Substitutions in a nanobody against an arthropod BED-type domain-containing protein

The surface this nanobody covers is a short helix and the loops around it, where hydrophobic side chains lie beside acidic ones. It belongs to a BED-type domain-containing protein from an arthropod. Every complex described here is a model, and every binding outcome is a prediction drawn from those models.

Target sequence: MGRKKKKLSKPWCWYCNREFDDEQILIQHQKAKHFKCSICHKKLFTGPGLAIHCMQVHKETIDKVPHALPHRNSIDIEIYGIEGIPEQDLIQHEKQGSYNGNSDGNPHNTDSRTDKMAINY

Starting nanobody sequence: QVQLVETGGGLVQPGGSLRLSCTASGFTFSRSVMTWYRQAPGKQRELVAVIGARIGITNYTDSVRGRFTISRDNTKNMVYLQMNSLKPEDTAVYYCNVFRSSSWGQGTQVTVSS

Folding the sequences together gives this model.
């Protein structure tokens, strides 16, 4: 199966449409940009995780993922890297291609096993 | 519409184990983030554990990390909390819930005492 014959889309952030070189970089971008608590700066792993943290630790309700596009800011949907993206949005992204500029996710090298272990809330 | 039934509580000695079960209905379970909370006498209800729906990411409050394990069975609409190495401080009524629900079950009493 040749790489030139089929170009796979780069991993991309459902919340902001930015593309990244690999999924680990995408995951770190999401934690830093979309799942960071504005009060204590803790980085959570998903929108629901951020919402639960804010309510439980700070007694603050959040309704929307920070820094997300207006129609992609639901705090209720679970997105982790490319996992959880609605099919229709996957199809739409493939049709558009990516014309957004450089990806500026935090360059934090994390092992995929680390991403699946217990997470501090 | 949300209905939650917790079972499996009881009296146990320190260091012992219990497995709590939660039967859930009135919502699409397989798409819902599920939680366990506990409430000790005279204290506010506190989060214990969280389990994601489609992605399965788990998390725990610090006081139970490494001792408690949350899990789910989407075919039975059930959430579980395996509690090991129990301490007197774990004594509480335990509740499951779904993310953003304000409806609560009756809970199940866990008492850790000699």
């Amino acid at each position: 199966m040749g790489r030139k014959k089929k170009k796979l889309s780069k991993p991309w952030c459902w919340y902001c449409n930015r593309e990244f070189d690999d999924e680990q970089i995408l995951i770190q971008h999401q934690k830093a940009k979309h799942f960071k608590c504005s009060i204590c700066h803790k980085k959570l792993f998903t929108g629901p995780g951020l919402a639960i943290h804010c309510m439980q630790v700070h007694k603050e309700t959040i309704d929307k993922v920070p820094h997300a596009l207006p129609h992609r800011n639901s705090i209720d949907i679970e997105i982790y890297g490319i996992e959880g993206i609605p099919e229709q949005d996957l199809i739409q992204h493939e049709k558009q291609g990516s014309y957004n500029g450089n990806s500026d996710g935090n360059p934090h090298n994390t092992d995929s096993r680390t991403d699946k272990m217990a997470i501090n809330y | 519409q949300v209905q939650l039934v917790e079972t499996g509580g009881g009296l146990v000695q320190p260091g012992g184990s219990l497995r709590l079960s939660c039967t859930a209905s009135g919502f699409t379970f397989s798409r819902s983030v599920m939680t366990w909370y506990r409430q000790a006498p005279g204290k506010q209800r506190e989060l214990v554990a969280v389990i994601g729906a489609r992605i399965g990411i788990t998390n725990y409050t610090d006081s139970v990390r490494g001792r408690f394990t949350i899990s789910r069975d989407n075919t039975k609409n059930m959430v579980y909390l395996q509690m090991n190495s129990l301490k007197p401080e774990d004594t509480a009524v335990y509740y499951c819930n779904v993310f953003r629900s304000s409806s609560w079950g009756q809970g199940t009493q866990v008492t850790v005492s000699s």

Numbering runs sequentially along each chain and follows no antibody scheme. At the start, the binder's CDR2 lies along target Phe45, Glu78 and Tyr80, while its CDR3 reaches the helix at Pro48, Ala51 and Ile52 and the loop residues Asp63 and Asp76. All substitutions are in the binder, and each variant is made from the running best and compared with it.

1. What happens when T35A/G52L/F99L alters all three CDRs at once? The variant is a much poorer predicted binder, with no reliable pose. Binder Thr35 and Gly52 only graze the target, but Phe99 rests against target Pro48, Ala51, Ile52 and Asp76. Losing that ring is a plausible cause, though the three substitutions cannot be judged separately.

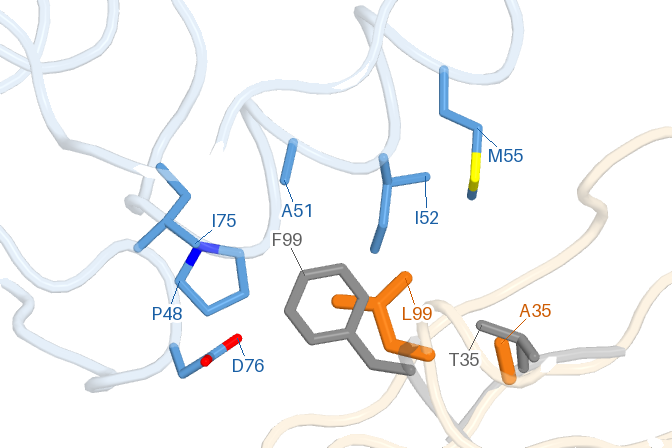
F99L and T35A are shown near target Pro48, Ala51 and Ile52, with old side chains in gray, new ones in orange and target residues in blue. Only one of the repeated predictions is pictured each time, with dashes for its possible hydrogen bonds; a bond that most other predictions lack is treated as absent in the text.

2. What does G52M do in CDR2? The predicted effect is neutral. Methionine lies against target Glu78, which the glycine hardly reaches, and binder Ile55 gains a backbone hydrogen bond to that glutamate, while binder Val33 loses touch with it. There seems to be room for a side chain here, but filling it is not enough. The starting design stays the running best.

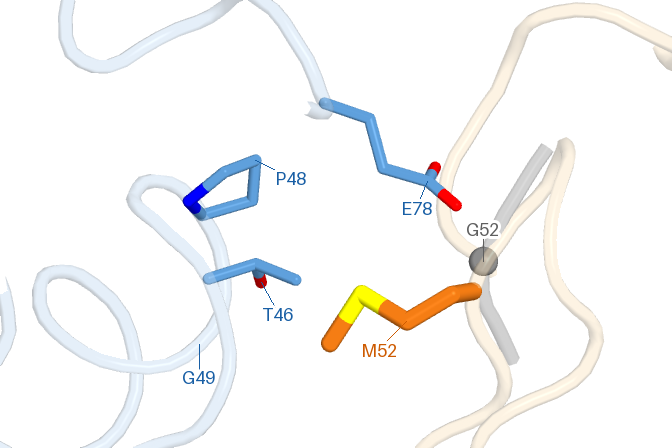
G52M is shown with target Thr46, Pro48 and Glu78.

3. How does the binder fare with V33L/T58I/R100Y, one substitution in each CDR? The predicted effect is strongly negative, and the model settles on no dependable pose. Beforehand, binder Val33 touches target Pro48 and Glu78, Thr58 is marginal, and Arg100 forms salt bridges with target Asp63 and Asp76. Tyrosine cannot supply that charge, but either of the other substitutions could also be responsible.

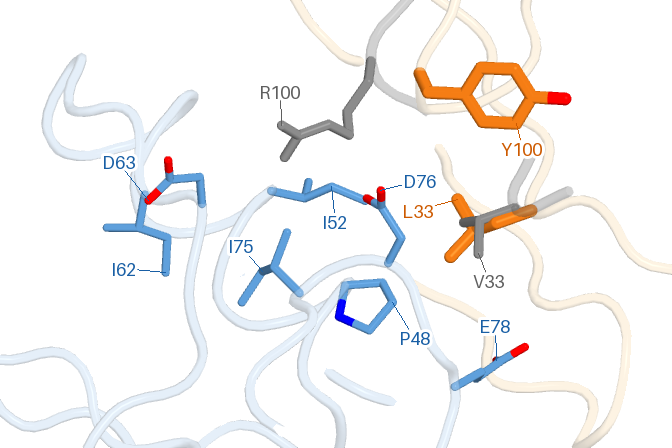
R100Y and V33L are shown with target Pro48, Asp63, Asp76 and Glu78.

4. And if R100Y comes with two CDR2 substitutions, as A53Y/I57T/R100Y? This is a far poorer predicted binder, again without a trustworthy pose. Besides removing the arginine's charge, it puts a large ring where binder Ala53 makes a backbone hydrogen bond to target Glu78. It also puts a smaller, polar residue where binder Ile57 meets target Phe45 and Tyr80. Any of these could contribute.

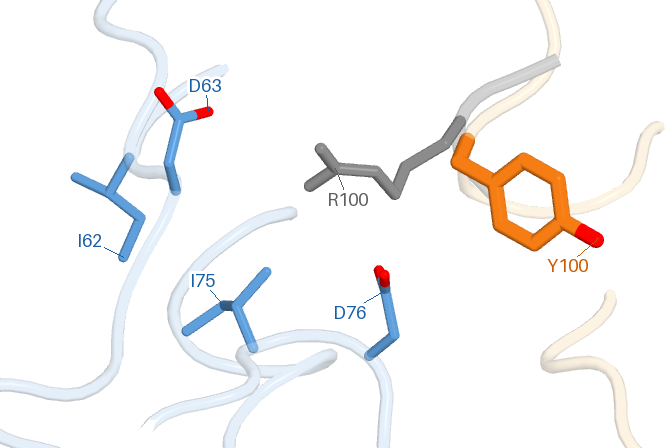
R100Y is shown near target Asp63 and Asp76, with the variant laid onto the earlier design's pose.

5. What does V33L in CDR1 do alone? Its predicted effect is large and negative, leaving no reliable pose. Binder Val33 sits against target Pro48 and Glu78, and the longer leucine presumably does not fit that space. This substitution could by itself account for variant 3, which therefore says little about Arg100.

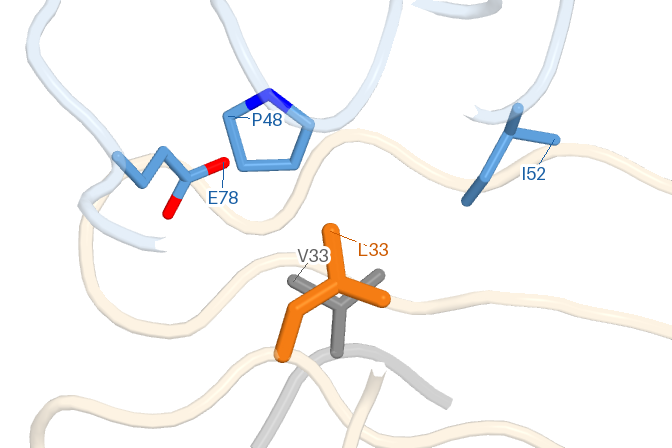
V33L is shown with target Pro48, Ile52 and Glu78.

6. What about G52H, which places a ring in CDR2? The variant is a better predicted binder. Histidine lies against target Thr46 and Glu78 and hydrogen-bonds to Thr46, while binder Ile55 gains a backbone hydrogen bond to Glu78 and leaves target Tyr80. Methionine also reaches Glu78 without benefit, so the advantage probably comes from a ring that both fills the space and offers polar atoms. G52H is carried forward.

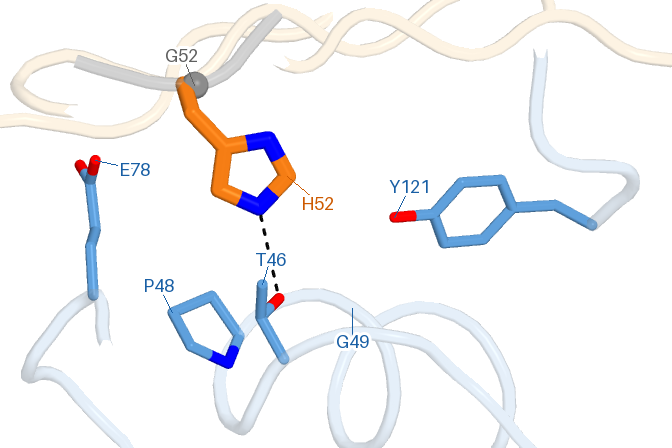
G52H is shown with target Thr46, Glu78 and Tyr121.

7. How does A53G/I57V/R100F, spanning CDR2 and CDR3, compare with the new running best? The predicted effect is strongly negative. Binder Gly53 keeps the backbone hydrogen bond to target Glu78, but Val57 loses the isoleucine's hold on target Tyr80. Binder Phe100 still touches target Asp76, though without a salt bridge. Lost charge pairing and thinner packing are both reasonable explanations, and neither is isolated.

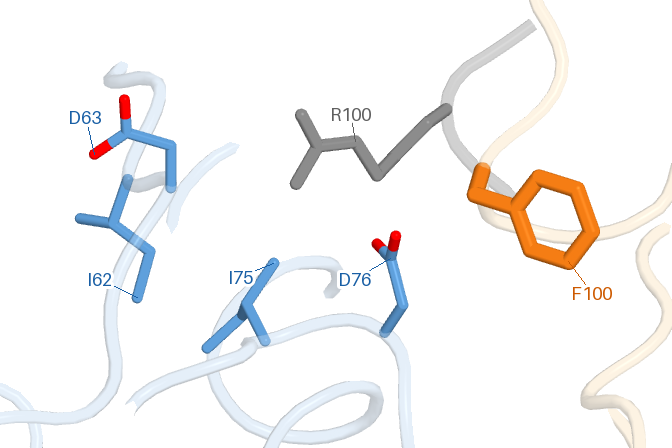
R100F is shown with target Ile62, Asp63, Ile75 and Asp76.

8. What follows from changing three consecutive CDR2 residues with I55L/G56D/I57L? The result is a poorer predicted binder. Binder Leu55 touches target Tyr80 but gives up the isoleucine's contacts with Glu78 and Glu83, including the backbone hydrogen bond. Binder Leu57 meets target Phe45 and Ile119 instead of Tyr80, and Asp56, like the glycine, finds no steady partner. The weaker grip on Glu78 may outweigh the new packing.

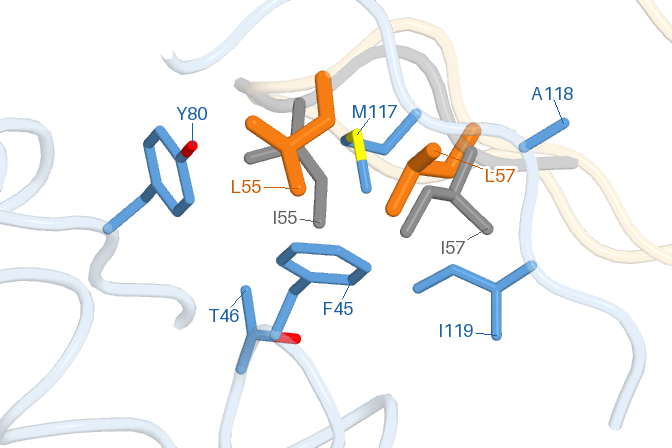
I55L and I57L are shown near target Phe45, Tyr80 and Ile119, with the old binder laid onto the new pose.

9. What does R54Y/G56V do to the same loop? The predicted effect is positive. Binder Tyr54 keeps the backbone hydrogen bond to target Glu78 and adds packing on Glu78, Glu83 and Gly84, while Val56 reaches target Lys116. Binder His52 trades target Thr46 for hydrogen bonds to Glu78 and Tyr121, and binder Arg31 bonds to the backbone of Gly84. The loop appears to sit more fully on the target, and both substitutions are kept.

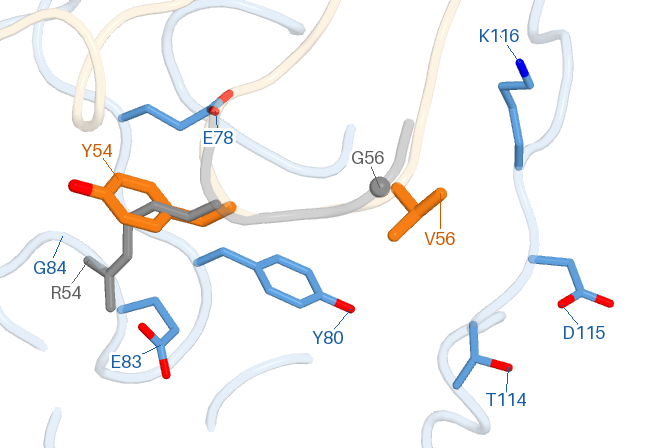
R54Y and G56V are shown near target Glu78, Glu83, Gly84 and Lys116, with the old binder laid onto the new pose.

10. Does one extra carbon matter, as with V50I in CDR2? It does, and the variant is a much poorer predicted binder. Binder Val50 touches target Ile52 and Tyr121, whereas isoleucine keeps only Ile52, and binder Asn59 stops packing on target Ile119. As at binder position 33, the space seems sized for valine, so extra bulk may push the neighbouring target loop away.

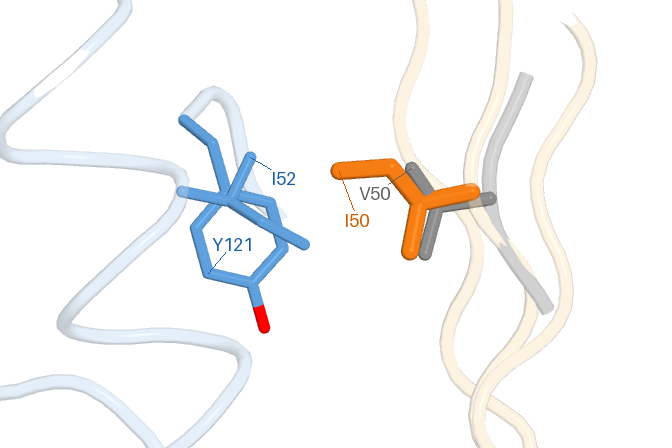
V50I is shown with target Ile52 and Tyr121.

11. What comes of N59F at the end of CDR2? This is a better predicted binder. Binder Asn59 hydrogen-bonds to the backbone of target Ile119 and touches Ile119 and Tyr121, while phenylalanine retains only the contact with Tyr121. The contacts alone do not explain the gain, although one aromatic ring against another may be worth more than the lost bond. N59F joins the running best.

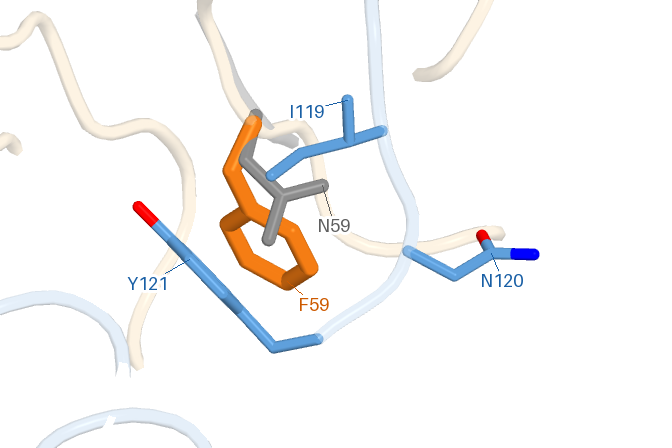
N59F is shown with target Ile119, Asn120 and Tyr121.

12. How does CDR2 respond to Y54Q/I57P/T58V? The predicted effect is positive. Binder Gln54 keeps the backbone hydrogen bond to target Glu78, adds another to that residue's backbone, and touches Tyr80 in place of Gly84. Binder Pro57 adds target Met117 to the existing contacts with Phe45 and Ile119. Binder Val58 preserves the backbone pairing with Met117 and Ile119 and packs on target Ala118, while Val56 now meets target Phe45 and Tyr80. Proline may steady the loop, but the credit is shared, and all three are carried forward.

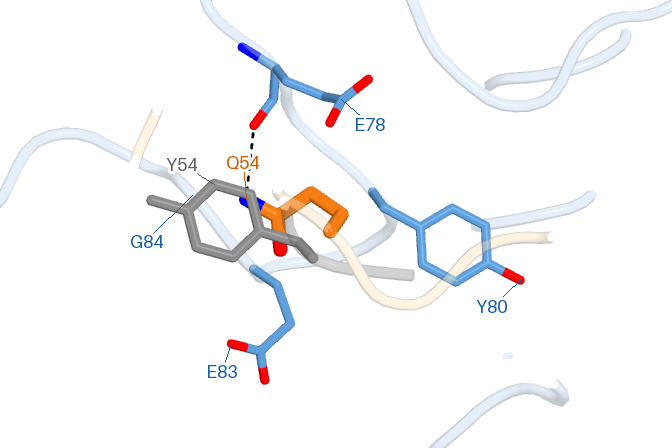
Y54Q is shown with target Glu78, Tyr80, Glu83 and Gly84.

13. What happens when F99H exchanges one ring for another in CDR3? The variant is a far poorer predicted binder. Binder Phe99 covers Pro48, Ala51 and Ile52 on the target helix, but histidine reaches only Pro48. Binder Arg100 also shifts, gaining a hydrogen bond to the backbone of target Ile62 and losing its packing on Asp76. A smaller, polar ring seems ill suited to this hydrophobic patch.

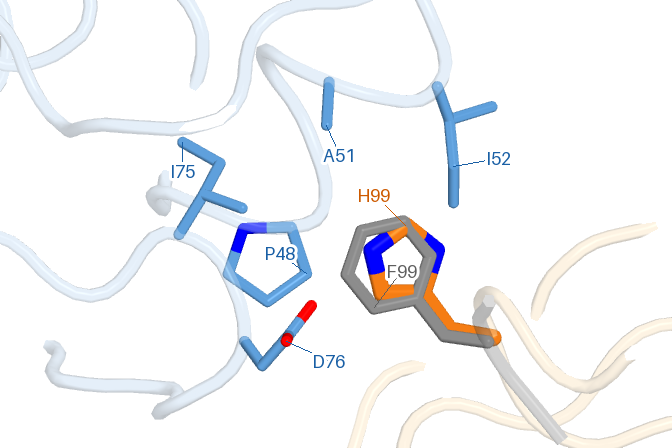
F99H is shown with target Pro48, Ala51 and Ile52.

14. Where does I55G/F59Y/R100Y, across CDR2 and CDR3, leave the design? Its predicted effect is strongly negative. The pose shifts, binder Tyr100 lacks the salt bridges to target Asp63 and Asp76, and binder Gln54 loses its hold on target Glu78. Binder Tyr59 still meets target Tyr121, while Gly55 makes no steady contact. Lost charge and a more flexible CDR2 may both matter.

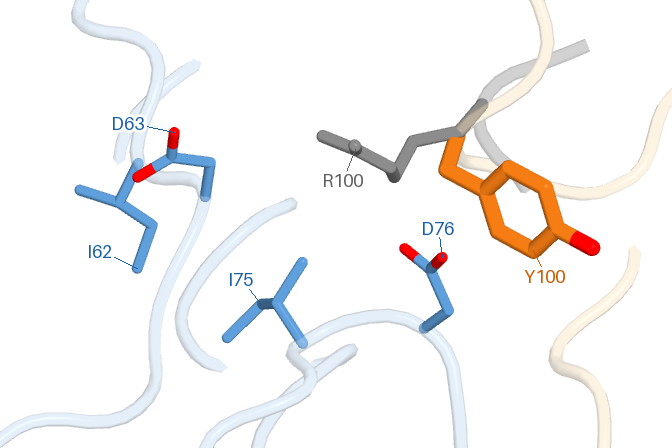
R100Y is shown with target Ile62, Asp63, Ile75 and Asp76.

15. What about longer side chains in CDR2 and a glycine in CDR1, as in R31G/V56M/P57L? This makes a poorer predicted binder. Binder Met56 leaves target Phe45 and Tyr80 for Lys116 and a backbone bond with Met117, while Leu57 keeps the proline's partners and position 31 remains marginal. Binder Gln54 loses target Tyr80 and its bond to the backbone of Glu78, which suggests a less favorable seating of the loop.

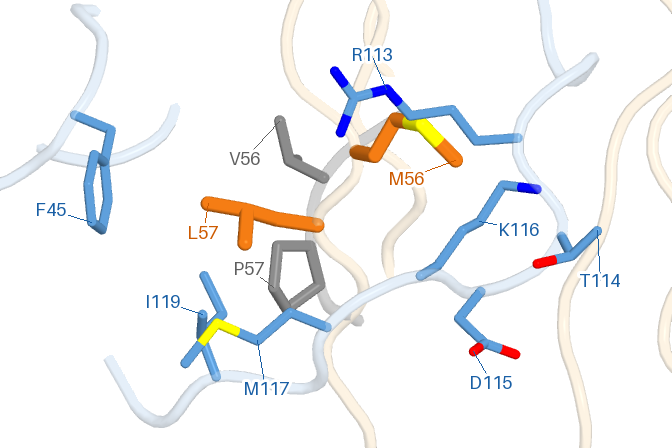
P57L and V56M are shown with target Phe45, Lys116, Met117 and Ile119.

16. Does shortening a CDR2 side chain with I55V change anything? The predicted binding is about the same. Binder Ile55 by now only brushes target Tyr80, Arg113 and Lys116, and valine brushes Tyr80 alone, so there is probably little to lose. Binder Pro57 and Val58 lose contact with target Met117 at no evident cost. The running best keeps its isoleucine.

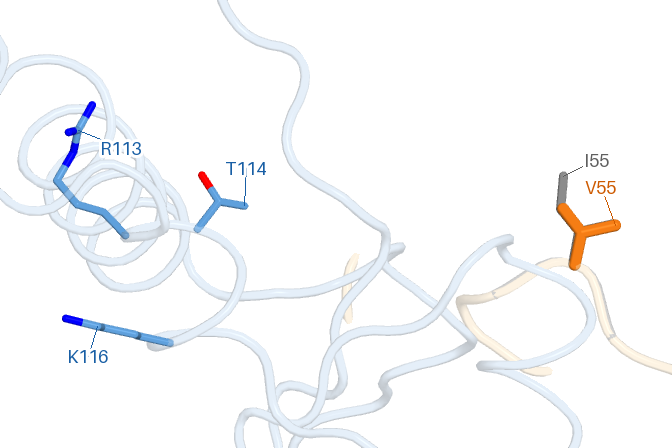
I55V is shown with target Arg113, Thr114 and Lys116.

17. What does a large aromatic do in CDR2, with P57W? The variant is a much poorer predicted binder. Binder Pro57 nestles among target Phe45, Met117 and Ile119, but tryptophan keeps only Phe45. The pose shifts, and binder Gln54 and Val56 lose contacts with target Tyr80 and Phe45, respectively. The indole is probably too bulky for the site.

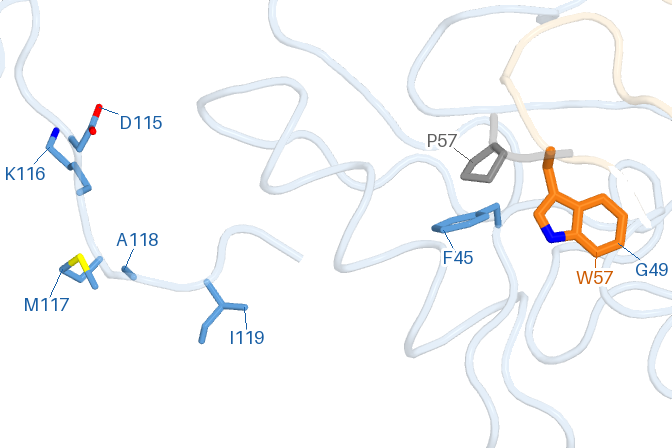
P57W is shown with target Phe45, Met117 and Ile119.

18. What happens when Q54D puts a negative charge in CDR2? The predicted effect is large and negative, with no credible pose. Binder Gln54 hydrogen-bonds to target Glu78 and lies against Tyr80 and Glu83. Arginine, tyrosine and glutamine are all accommodated here, so the likely trouble is repulsion from the two glutamates, perhaps compounded by aspartate's shorter reach.

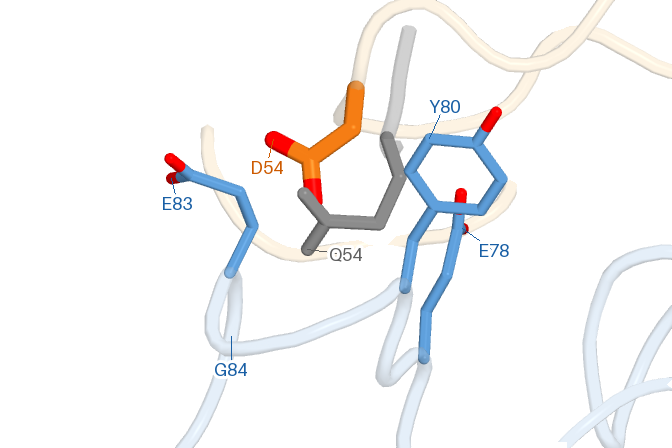
Q54D is shown with target Glu78, Tyr80, Glu83 and Gly84.

The best design overall is variant 12, which carries G52H/R54Q/G56V/I57P/T58V/N59F, all in CDR2. It is a far better predicted binder than the start, and its interface is modelled with confidence.

Final nanobody sequence: QVQLVETGGGLVQPGGSLRLSCTASGFTFSRSVMTWYRQAPGKQRELVAVIHAQIVPVFYTDSVRGRFTISRDNTKNMVYLQMNSLKPEDTAVYYCNVFRSSSWGQGTQVTVSS

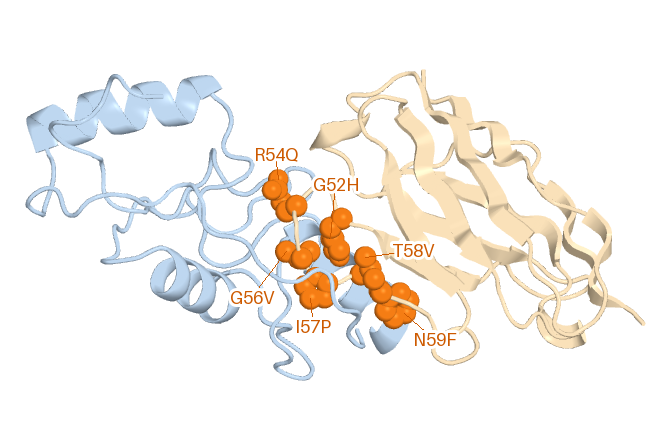
The whole final complex is shown with the target in pale blue, the binder in pale orange and the side chains that differ from the start as orange spheres.

What, then, does this target want from a binder? On its helix, the predictions favor closely fitted hydrophobic residues: binder Phe99 over target Pro48, Ala51 and Ile52, with binder Val33 and Val50 alongside. Around target Glu78, they favor hydrogen bonding from binder His52, the backbone of Ala53 and a neutral, polar Gln54. Along target Phe45 and the stretch from Met117 to Tyr121, they favor compact nonpolar residues at binder positions 56 to 58, backbone pairing through position 58, and phenylalanine at 59. Binder Arg100 suits target Asp63 and Asp76, and every variant without it fares much worse, although it is never replaced alone.

The predictions argue against enlarging binder Val33 or Val50, making position 99 smaller and polar, placing an acid at 54, or putting a bulky ring at 57. Position 55 accepts either isoleucine or valine. The favored binder fits this surface snugly, with polar groups facing its acids and no excess bulk where the packing is already close.